The target is an acetyltransferase (ribosomal protein N-acetylase) from Actinomycetes.

Target sequence: MTTRHIEGPVALSGRSVLLREFTLADLDGVRGLVGDDRVTHFLSFTARSEEQSRELLRTIVEEARRRPRTEYYLAVTPQEQVDPTGSDKVVGITRLQRTHPHSGRLVYAIAHAYQGRGYARDAVRTVLDFAFGQLGLHRVTAAVGPDNRAGLALVERVGFTREGVLRDHVHTNGAWRDSVLYSMLAPEWRTAREA

Starting nanobody binder, numbered sequentially along the chain: EVQLVESGGGLVQPGGSLRLSCAASGFTRGNPFFSWVRQAPGKGLEWVADILYRSGITYYVDSVKGRFTISRDNAKKSLYLQMNSLRAEDTAVYYCARVKNITTRTTEIDHRGQGTLVTVSS

Folding the sequences together gives this model.
Amino acid sequence: MTTRHIEGPVALSGRSVLLREFTLADLDGVRGLVGDDRVTHFLSFTARSEEQSRELLRTIVEEARRRPRTEYYLAVTPQEQVDPTGSDKVVGITRLQRTHPHSGRLVYAIAHAYQGRGYARDAVRTVLDFAFGQLGLHRVTAAVGPDNRAGLALVERVGFTREGVLRDHVHTNGAWRDSVLYSMLAPEWRTAREA
Amino acid sequence: EVQLVESGGGLVQPGGSLRLSCAASGFTRGNPFFSWVRQAPGKGLEWVADILYRSGITYYVDSVKGRFTISRDNAKKSLYLQMNSLRAEDTAVYYCARVKNITTRTTEIDHRGQGTLVTVSS
């Protein structure tokens, strides 16, 4: 029996983060992520204007409603015990894109002011549990900029395997950039998450 | 100790309304997700509605959208399910549940109450 009795909304509890669906009320949080060059430097997309951020958010909400759903954008928010203000602040974004029936591509970003707190690692681990457990994927990839030493360390620490360099993989902030391609397989994740 | 106590069930005609209540005790403020689930006679558990504690965001199974409303009263430490436009297929035992994730309805339940019966019949 599958674990997908309800197709649609996703909310996932990590150790320090809670991942949830975006709503149109999340515009300010999205702008703080995709309008900040320090964050978008390592991403495959940017949205510098308010209108670009609003269009991205609209697309995110629309993709969450598609059947079959292939895009899982989830807002990263701190758990209450980590941020007891009671604020439901969007501090990051994850995107799990189903690229083939058994494969997905993971992208993530954490707002600059919230980096260095373990949120990215917890968000990635939380999404991998969803990808391999709930969606039943076999393979998840992540592409990391070669100059993004923190990102390289994070994916390796989570247990991803390096596959190689994709030359001129993305065009961001006016330049073509290489990516280091990493992957995680479902059996590897089952072992890694227990460690 | 965590306790969940449901109430408000009963017999109602099709098209009628009921409001279910769930008194929650022994929980800390940090519990992130609560749900209503139901079990029709001879069937398995079915997820009905969720509420995310912090954001107040709610989710519903398609069959109840527009008819049911989940809510929370922090002062009374209570959860509610307002059920309008009830149909015969809504007949079930309704349970208030604490869940780990909103992705799988029955495997993520930490705790649930003993349930309250709702019968929708002419």

All structures and outcomes described here are computed predictions, and none has been measured.

## Round 1: Y53, R54 and I102

The binder receives Y53->S and R54->K in CDR2 and I102->T in CDR3. Y53 and R54 rest on target E80, with R54 also hydrogen-bonding to that loop's backbone and pairing with D83, while I102 lies against target A11. Predicted affinity is far lower than at the start, and the variant is dropped. No reliable binding mode emerges, so the loss cannot be traced to one substitution.

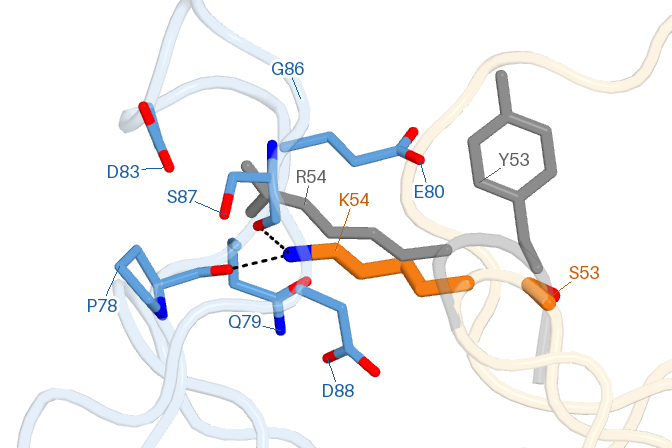
R54->K and Y53->S, with old side chains gray, new ones orange and target residues, including E80 and D83, blue. Only one of the repeated predictions is pictured each time, with dashes for its possible hydrogen bonds; the description keeps to bonds found in a majority of the models.

## Round 2: Y53, N101 and R105

Y53->A, N101->H and R105->K alter residues touching target E80, L12 and I6, respectively; N101 also hydrogen-bonds to the target's S13 backbone. Should they be adopted, the target is expected to be held far more weakly. H101 keeps L12 but loses the hydrogen bond, A53 has no stable partner, and K105 only grazes target H5. Any of these losses may contribute.

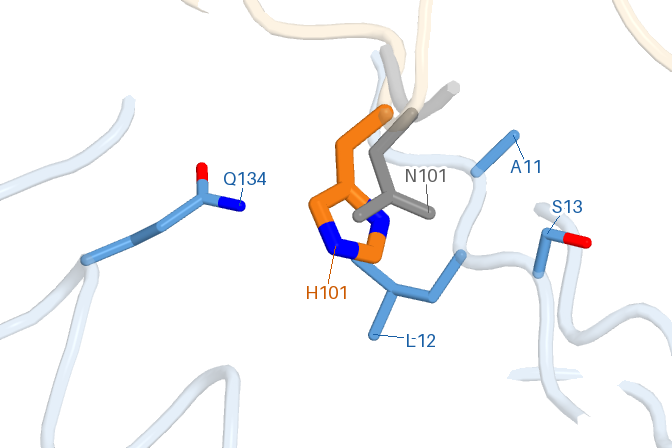
N101->H beside target L12, S13 and Q134.

## Round 3: Y59 and I102

Y59->L replaces a CDR2 ring lying on target P9 and E21, and I102->F enlarges the residue whose backbone pairs with target A11. With both introduced, computed affinity falls sharply. The binder cannot be placed with confidence, so crowding by the phenylalanine is only one possible explanation.

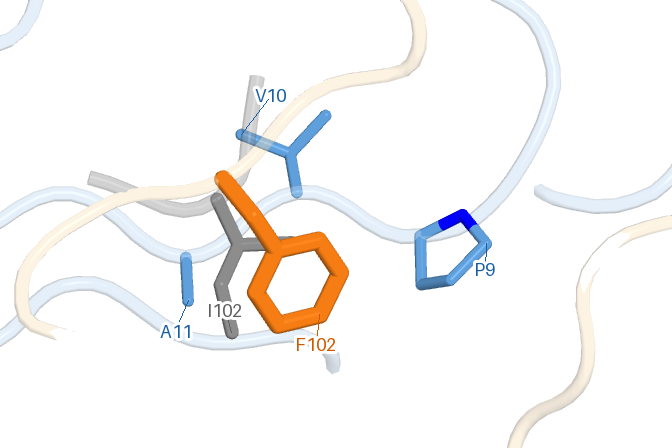
I102->F beside target P9, V10 and A11.

## Round 4: L52 and T103

L52->I reshapes a side chain touching target A11 and R20. T103->V removes the hydroxyl from a residue that contacts target V10 and hydrogen-bonds to Q134. The variant's modelled grip is tighter than before, and it becomes the current lead.

In a shifted pose, I52 keeps R20, while V103 meets target I6, V10, F130 and Q134. Valine plausibly suits this largely nonpolar patch better than threonine, although neither substitution is tested alone.

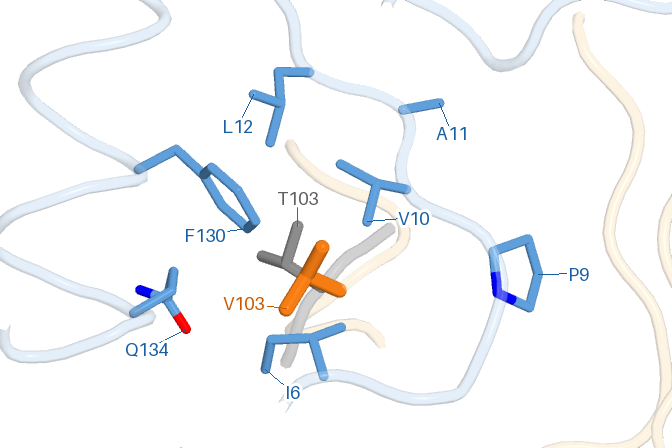
T103->V among target I6, V10, F130 and Q134.

## Round 5: I52, S55 and I57

I52->Y and I57->N replace the two CDR2 isoleucines against target R20, and S55->N changes the serine on target D88. Predicted affinity is lower than that of the current lead. Y52 retains R20 and hydrogen-bonds to D88, but both asparagines make only glancing contacts. The new bond apparently fails to repay the lost packing.

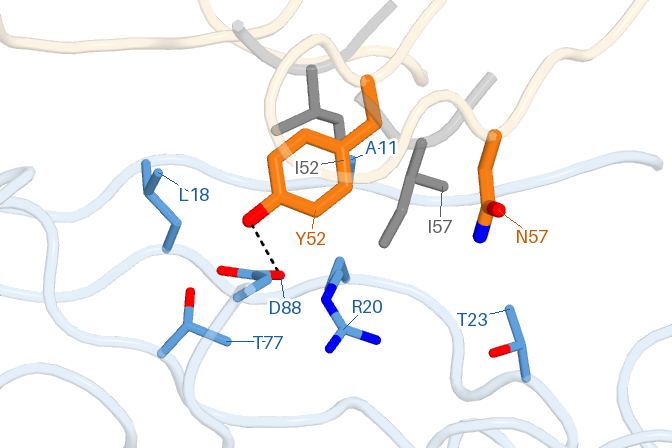
I52->Y and I57->N near target R20, T23 and D88.

## Round 6: G30 and T104

G30->S alters a CDR1 residue that skims target Q79 and E80, and T104->G removes a CDR3 side chain that now only brushes target Q134. With this pair, the target is predicted to be held more tightly, and both are carried forward.

The pose shifts again. G104 forms a backbone hydrogen bond with target P9, and binder R105 gains both a backbone bond and a salt bridge to target E7. S30 merely grazes target Q81, so the likelier explanation is that glycine lets CDR3 settle against the target's main chain.

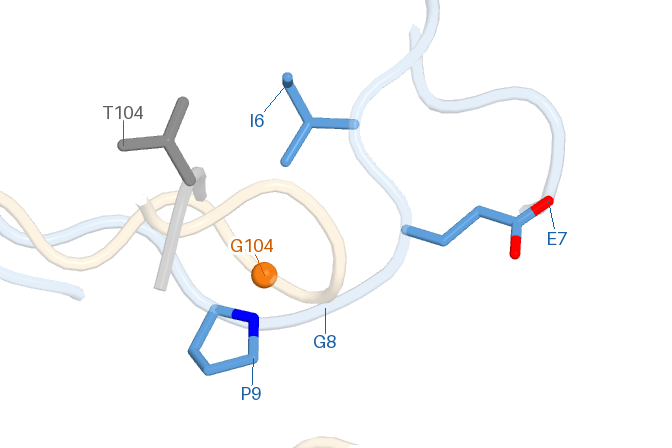
T104->G beside target I6, E7, G8 and P9, with the old binder laid onto the new pose.

## Round 7: Y53 and E108

Y53->A and E108->D shorten two residues that have no stable target contact in the current lead. With them introduced, computed affinity holds about steady, and the lead is unchanged. Neither replacement engages the target, which suggests that the Y53 ring is dispensable in this pose.

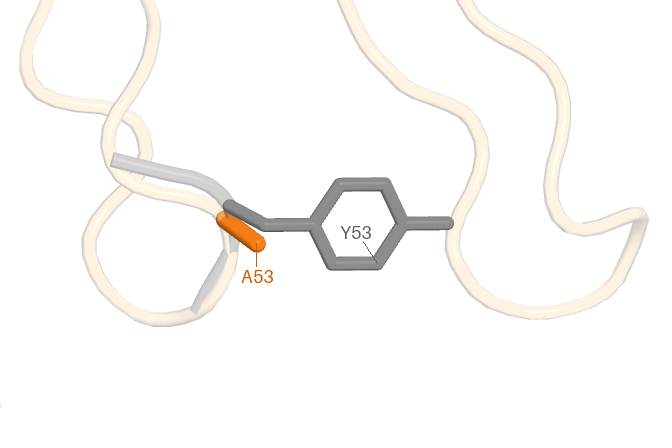
Y53->A, with no target residue near enough to be drawn.

## Round 8: S55 and N101

S55->Y enlarges the residue on target D88, and N101->Q lengthens the amide that meets target L12 and the S13 backbone. The variant's predicted grip is looser than before. Yet Q101 preserves both interactions, and Y55 contacts target S87 and D88 while bonding to the P78 backbone. The contacts do not explain the decline.

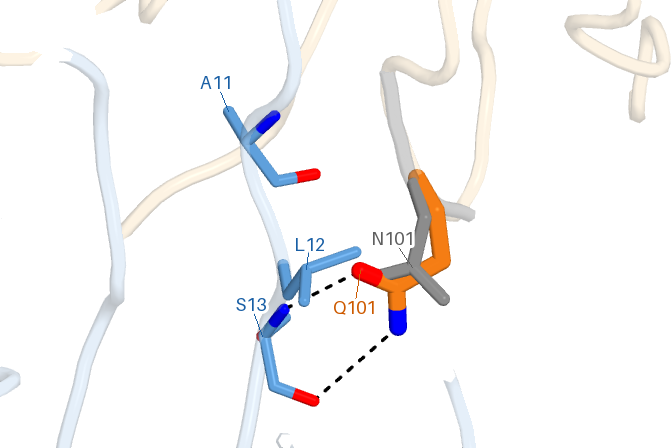
N101->Q beside target A11, L12 and S13.

## Round 9: P32, R105 and T106

The substitutions are P32->A, R105->K and T106->N. P32 has no regular partner, R105 engages target E7, and T106 lightly touches target I6. Modelled affinity is similar to that of the current lead, which is retained. K105 reproduces the backbone bond and salt bridge to E7, and N106 rests on I6. Either positive side chain seems to serve at position 105.

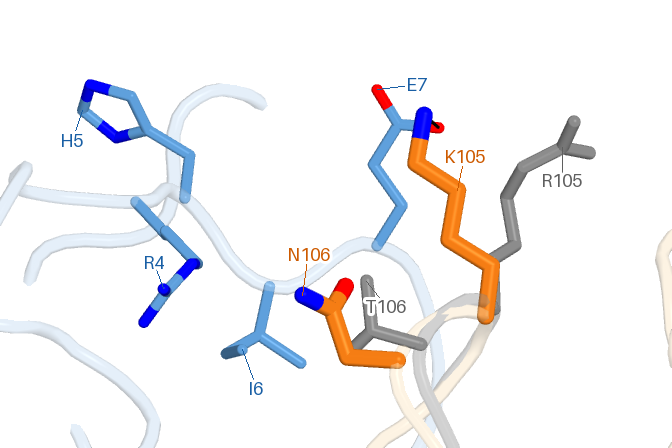
R105->K and T106->N near target R4, H5, I6 and E7.

## Round 10: R54, N101 and T106

R54->K changes the residue hydrogen-bonded to the backbone of target P78, Q79 and D83. N101->I removes the amide bonded to target S13, and T106->S trims a marginal contact with target I6. Should these be adopted, the target is expected to be held more weakly.

K54 and S106 disengage, while I101 touches target L12 and Q134 without the S13 bond. Lysine probably cannot reproduce arginine's spread of hydrogen-bond donors, though the lost amide may matter too.

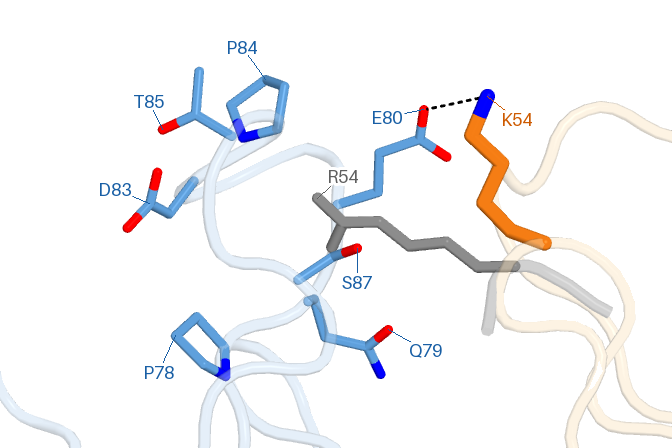
R54->K near target P78, Q79, E80 and D83.

## Round 11: N31, F33 and R105

N31->F, F33->T and R105->K are made together. N31 lacks a stable contact, F33 covers target A11, L12, S13 and L18, and R105 pairs with target E7. With these introduced, predicted affinity falls steeply.

F31 finds no partner, T33 scarcely reaches L18, and K105 only skims E7. Since lysine is tolerated in round 9, loss of the F33 ring from the target's strand surface is the likeliest cause.

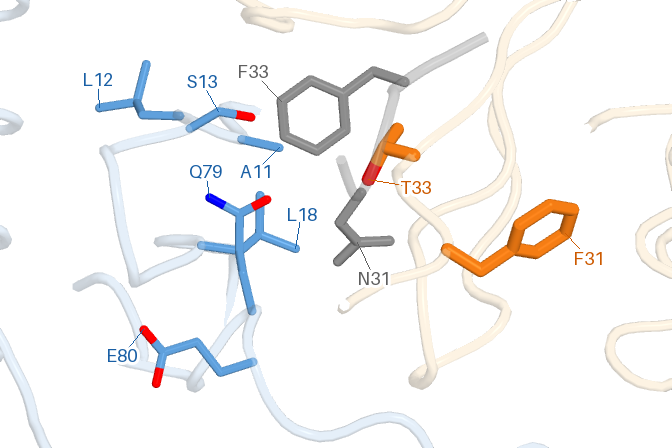
F33->T and N31->F near target A11, L12, L18 and E80.

## Round 12: R29 and G104

R29->K alters a CDR1 residue in light contact with target E80 and Q81, and G104->A adds a methyl group where the backbone bonds to target P9. The variant's computed grip is looser than the current lead's. K29 makes no lasting contact, A104 loses the P9 bond, and binder R105 loses its backbone bond and salt bridge to target E7. Even a methyl group may obstruct the close approach of the two backbones.

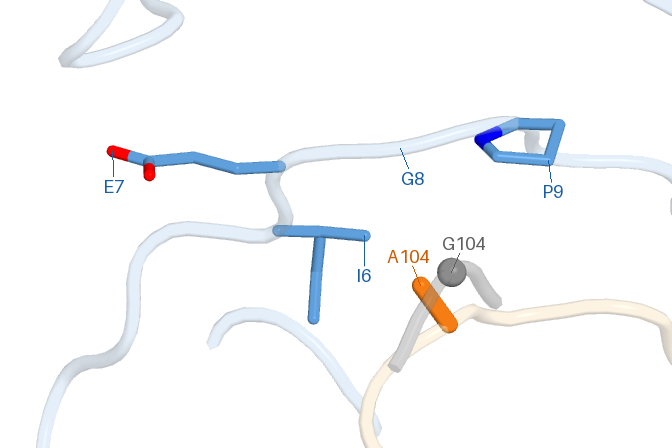
G104->A beside target I6, E7, G8 and P9.

## Round 13: N31 and G104

N31->T changes a residue with no steady partner, and G104->I places a branched side chain at the backbone link to target P9. Predicted affinity is lower than that of the current lead. T31 remains unengaged, I104 only brushes target I6 and Q134, and the backbone bonds to target P9 and E7 disappear. Threonine, alanine and isoleucine all lack the P9 bond, which points to a need for glycine's small size or flexibility.

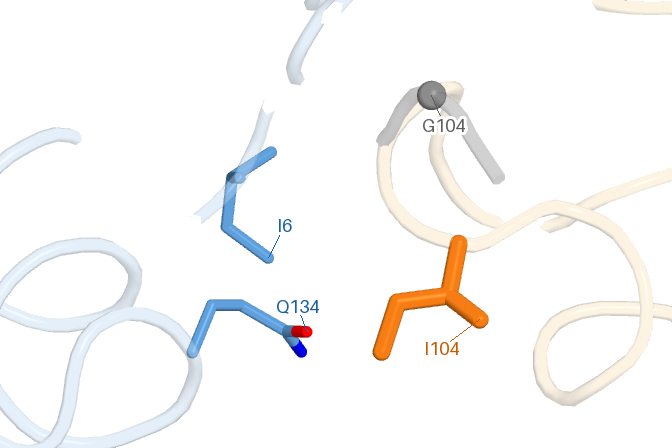
G104->I near target I6 and Q134, with the old binder laid onto the new pose.

## Round 14: R29 and I102

R29->N removes a charge near target E80, and I102->A truncates the side chain lying on target P9 and A11. If both are adopted, the target is predicted to be held more weakly. N29 remains peripheral. A102 keeps the backbone bond to A11 but loses the packing, and binder F33 leaves target L12, S13 and L18. Isoleucine may therefore also help to seat the F33 ring.

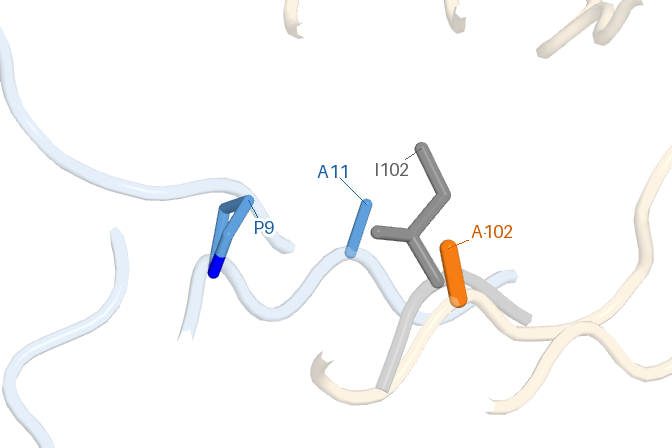
I102->A beside target P9 and A11.

## Round 15: I52 and R54

I52->L restores leucine at a position touching target L18 and R20, while R54->G deletes the side chain bonded to the backbone of target P78, Q79 and D83. With these introduced, modelled affinity falls. L52 contacts target A11 and R20, but G54 only just reaches target S87. As in round 10, losing the arginine's hold on this loop is a plausible cause, though the reversion may contribute.

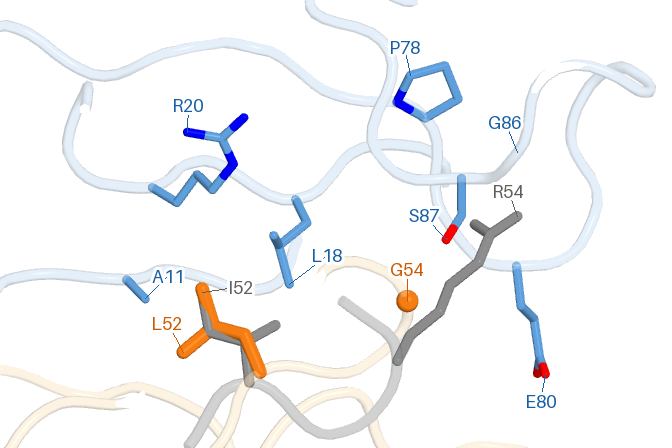
R54->G and I52->L near target A11, R20, E80 and S87.

## Round 16: F33 and Y59

F33->Y adds a hydroxyl to the ring on target A11, L12, S13 and L18, and Y59->N removes the ring on target P9 and E21. The variant's predicted grip is far looser than before. The pose shifts, Y33 keeps only A11, and N59 has no stable contact. The hydroxyl may be poorly accommodated on this mostly nonpolar surface, but its effect cannot be separated from the loss of Y59.

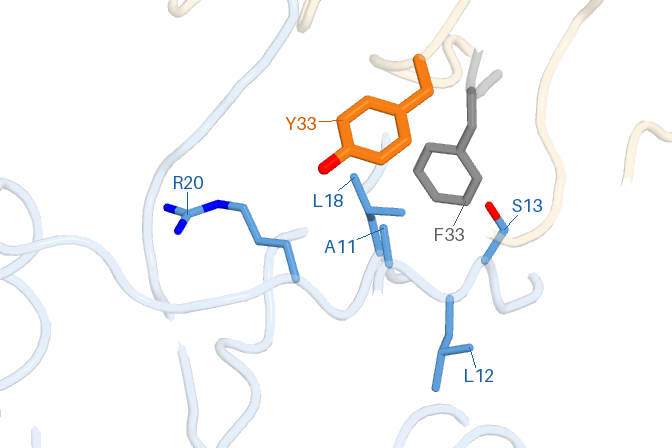
F33->Y beside target A11, L12, S13, L18 and R20.

## Round 17: F34, R105 and T107

F34->M and T107->R change residues without stable target contacts, and R105->K changes the partner of target E7. Predicted affinity is higher, and the variant becomes the current lead.

M34 remains unengaged, while K105 and R107 only graze target E7 and P9, respectively. Elsewhere, binder K100 gains a backbone bond to target S13, and binder R54 and I57 reach target D88 and T23, although some packing on target P9, L18 and E21 is lost. The benefit may be indirect, as the substituted residues' own contacts do not account for it.

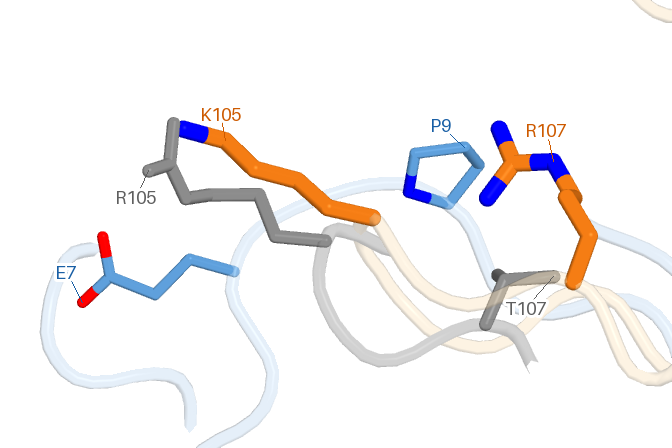
R105->K and T107->R near target E7 and P9.

## Round 18: R29 and V99

R29->S removes an arginine that now forms a salt bridge with target E80, and V99->Y enlarges a CDR3 residue that lightly touches target S13. Should they be adopted, the target is expected to be held far more weakly. Neither new residue keeps a stable contact. The lost charge pair may matter, as may the difficulty of accommodating a tyrosine at the base of CDR3.

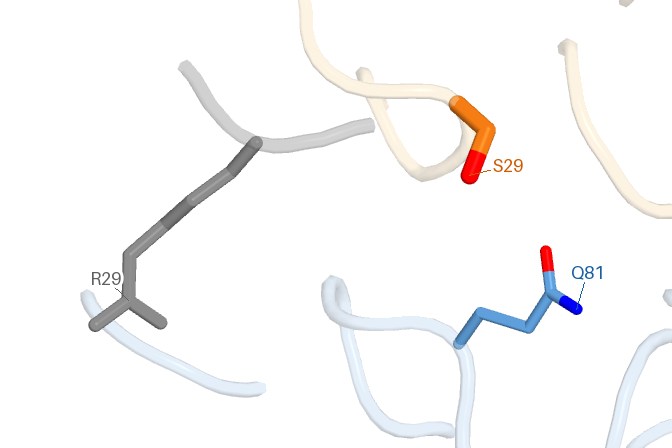
R29->S near target Q81, with the old binder laid onto the new pose.

## What the predictions favor

The best design is the lead from round 17, which carries G30->S, F34->M, L52->I, T103->V, T104->G, R105->K and T107->R. Its interface is modelled with confidence, and it is predicted to bind far better than the starting nanobody.

Final sequence: EVQLVESGGGLVQPGGSLRLSCAASGFTRSNPFMSWVRQAPGKGLEWVADIIYRSGITYYVDSVKGRFTISRDNAKKSLYLQMNSLRAEDTAVYYCARVKNIVGKTREIDHRGQGTLVTVSS

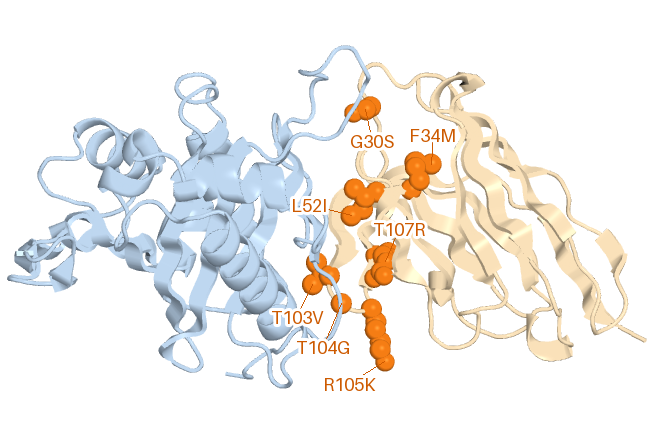
The final complex, with the target pale blue, the binder pale orange and side chains that differ from the start as orange spheres.

The predictions favor a CDR3 that runs closely along target P9 to S13, secured by backbone hydrogen bonds from binder K100, I102 and G104. Within that stretch, they favor asparagine at 101 for the target's S13 backbone, isoleucine at 102 over target P9 and A11, a nonpolar valine at 103 against target I6 and Q134, and glycine at 104.

Around this core, the preferred binder keeps phenylalanine at 33 on target A11, L12 and L18, isoleucines at 52 and 57 against target R20, a small serine at 55 on target D88, and tyrosine at 59 on target P9. Arginines at 29 and 54 suit the acidic target loop spanning E80 to D88. Binder positions 32, 53, 106 and 108 appear more permissive in the later pose, and 105 accepts lysine.

Because substitutions always come in groups, these individual preferences remain inferences. On that basis, the changes to avoid are adding a side chain at 104, shrinking or hydroxylating F33, resizing I102, and replacing N101, Y59 or the arginines at 29 and 54.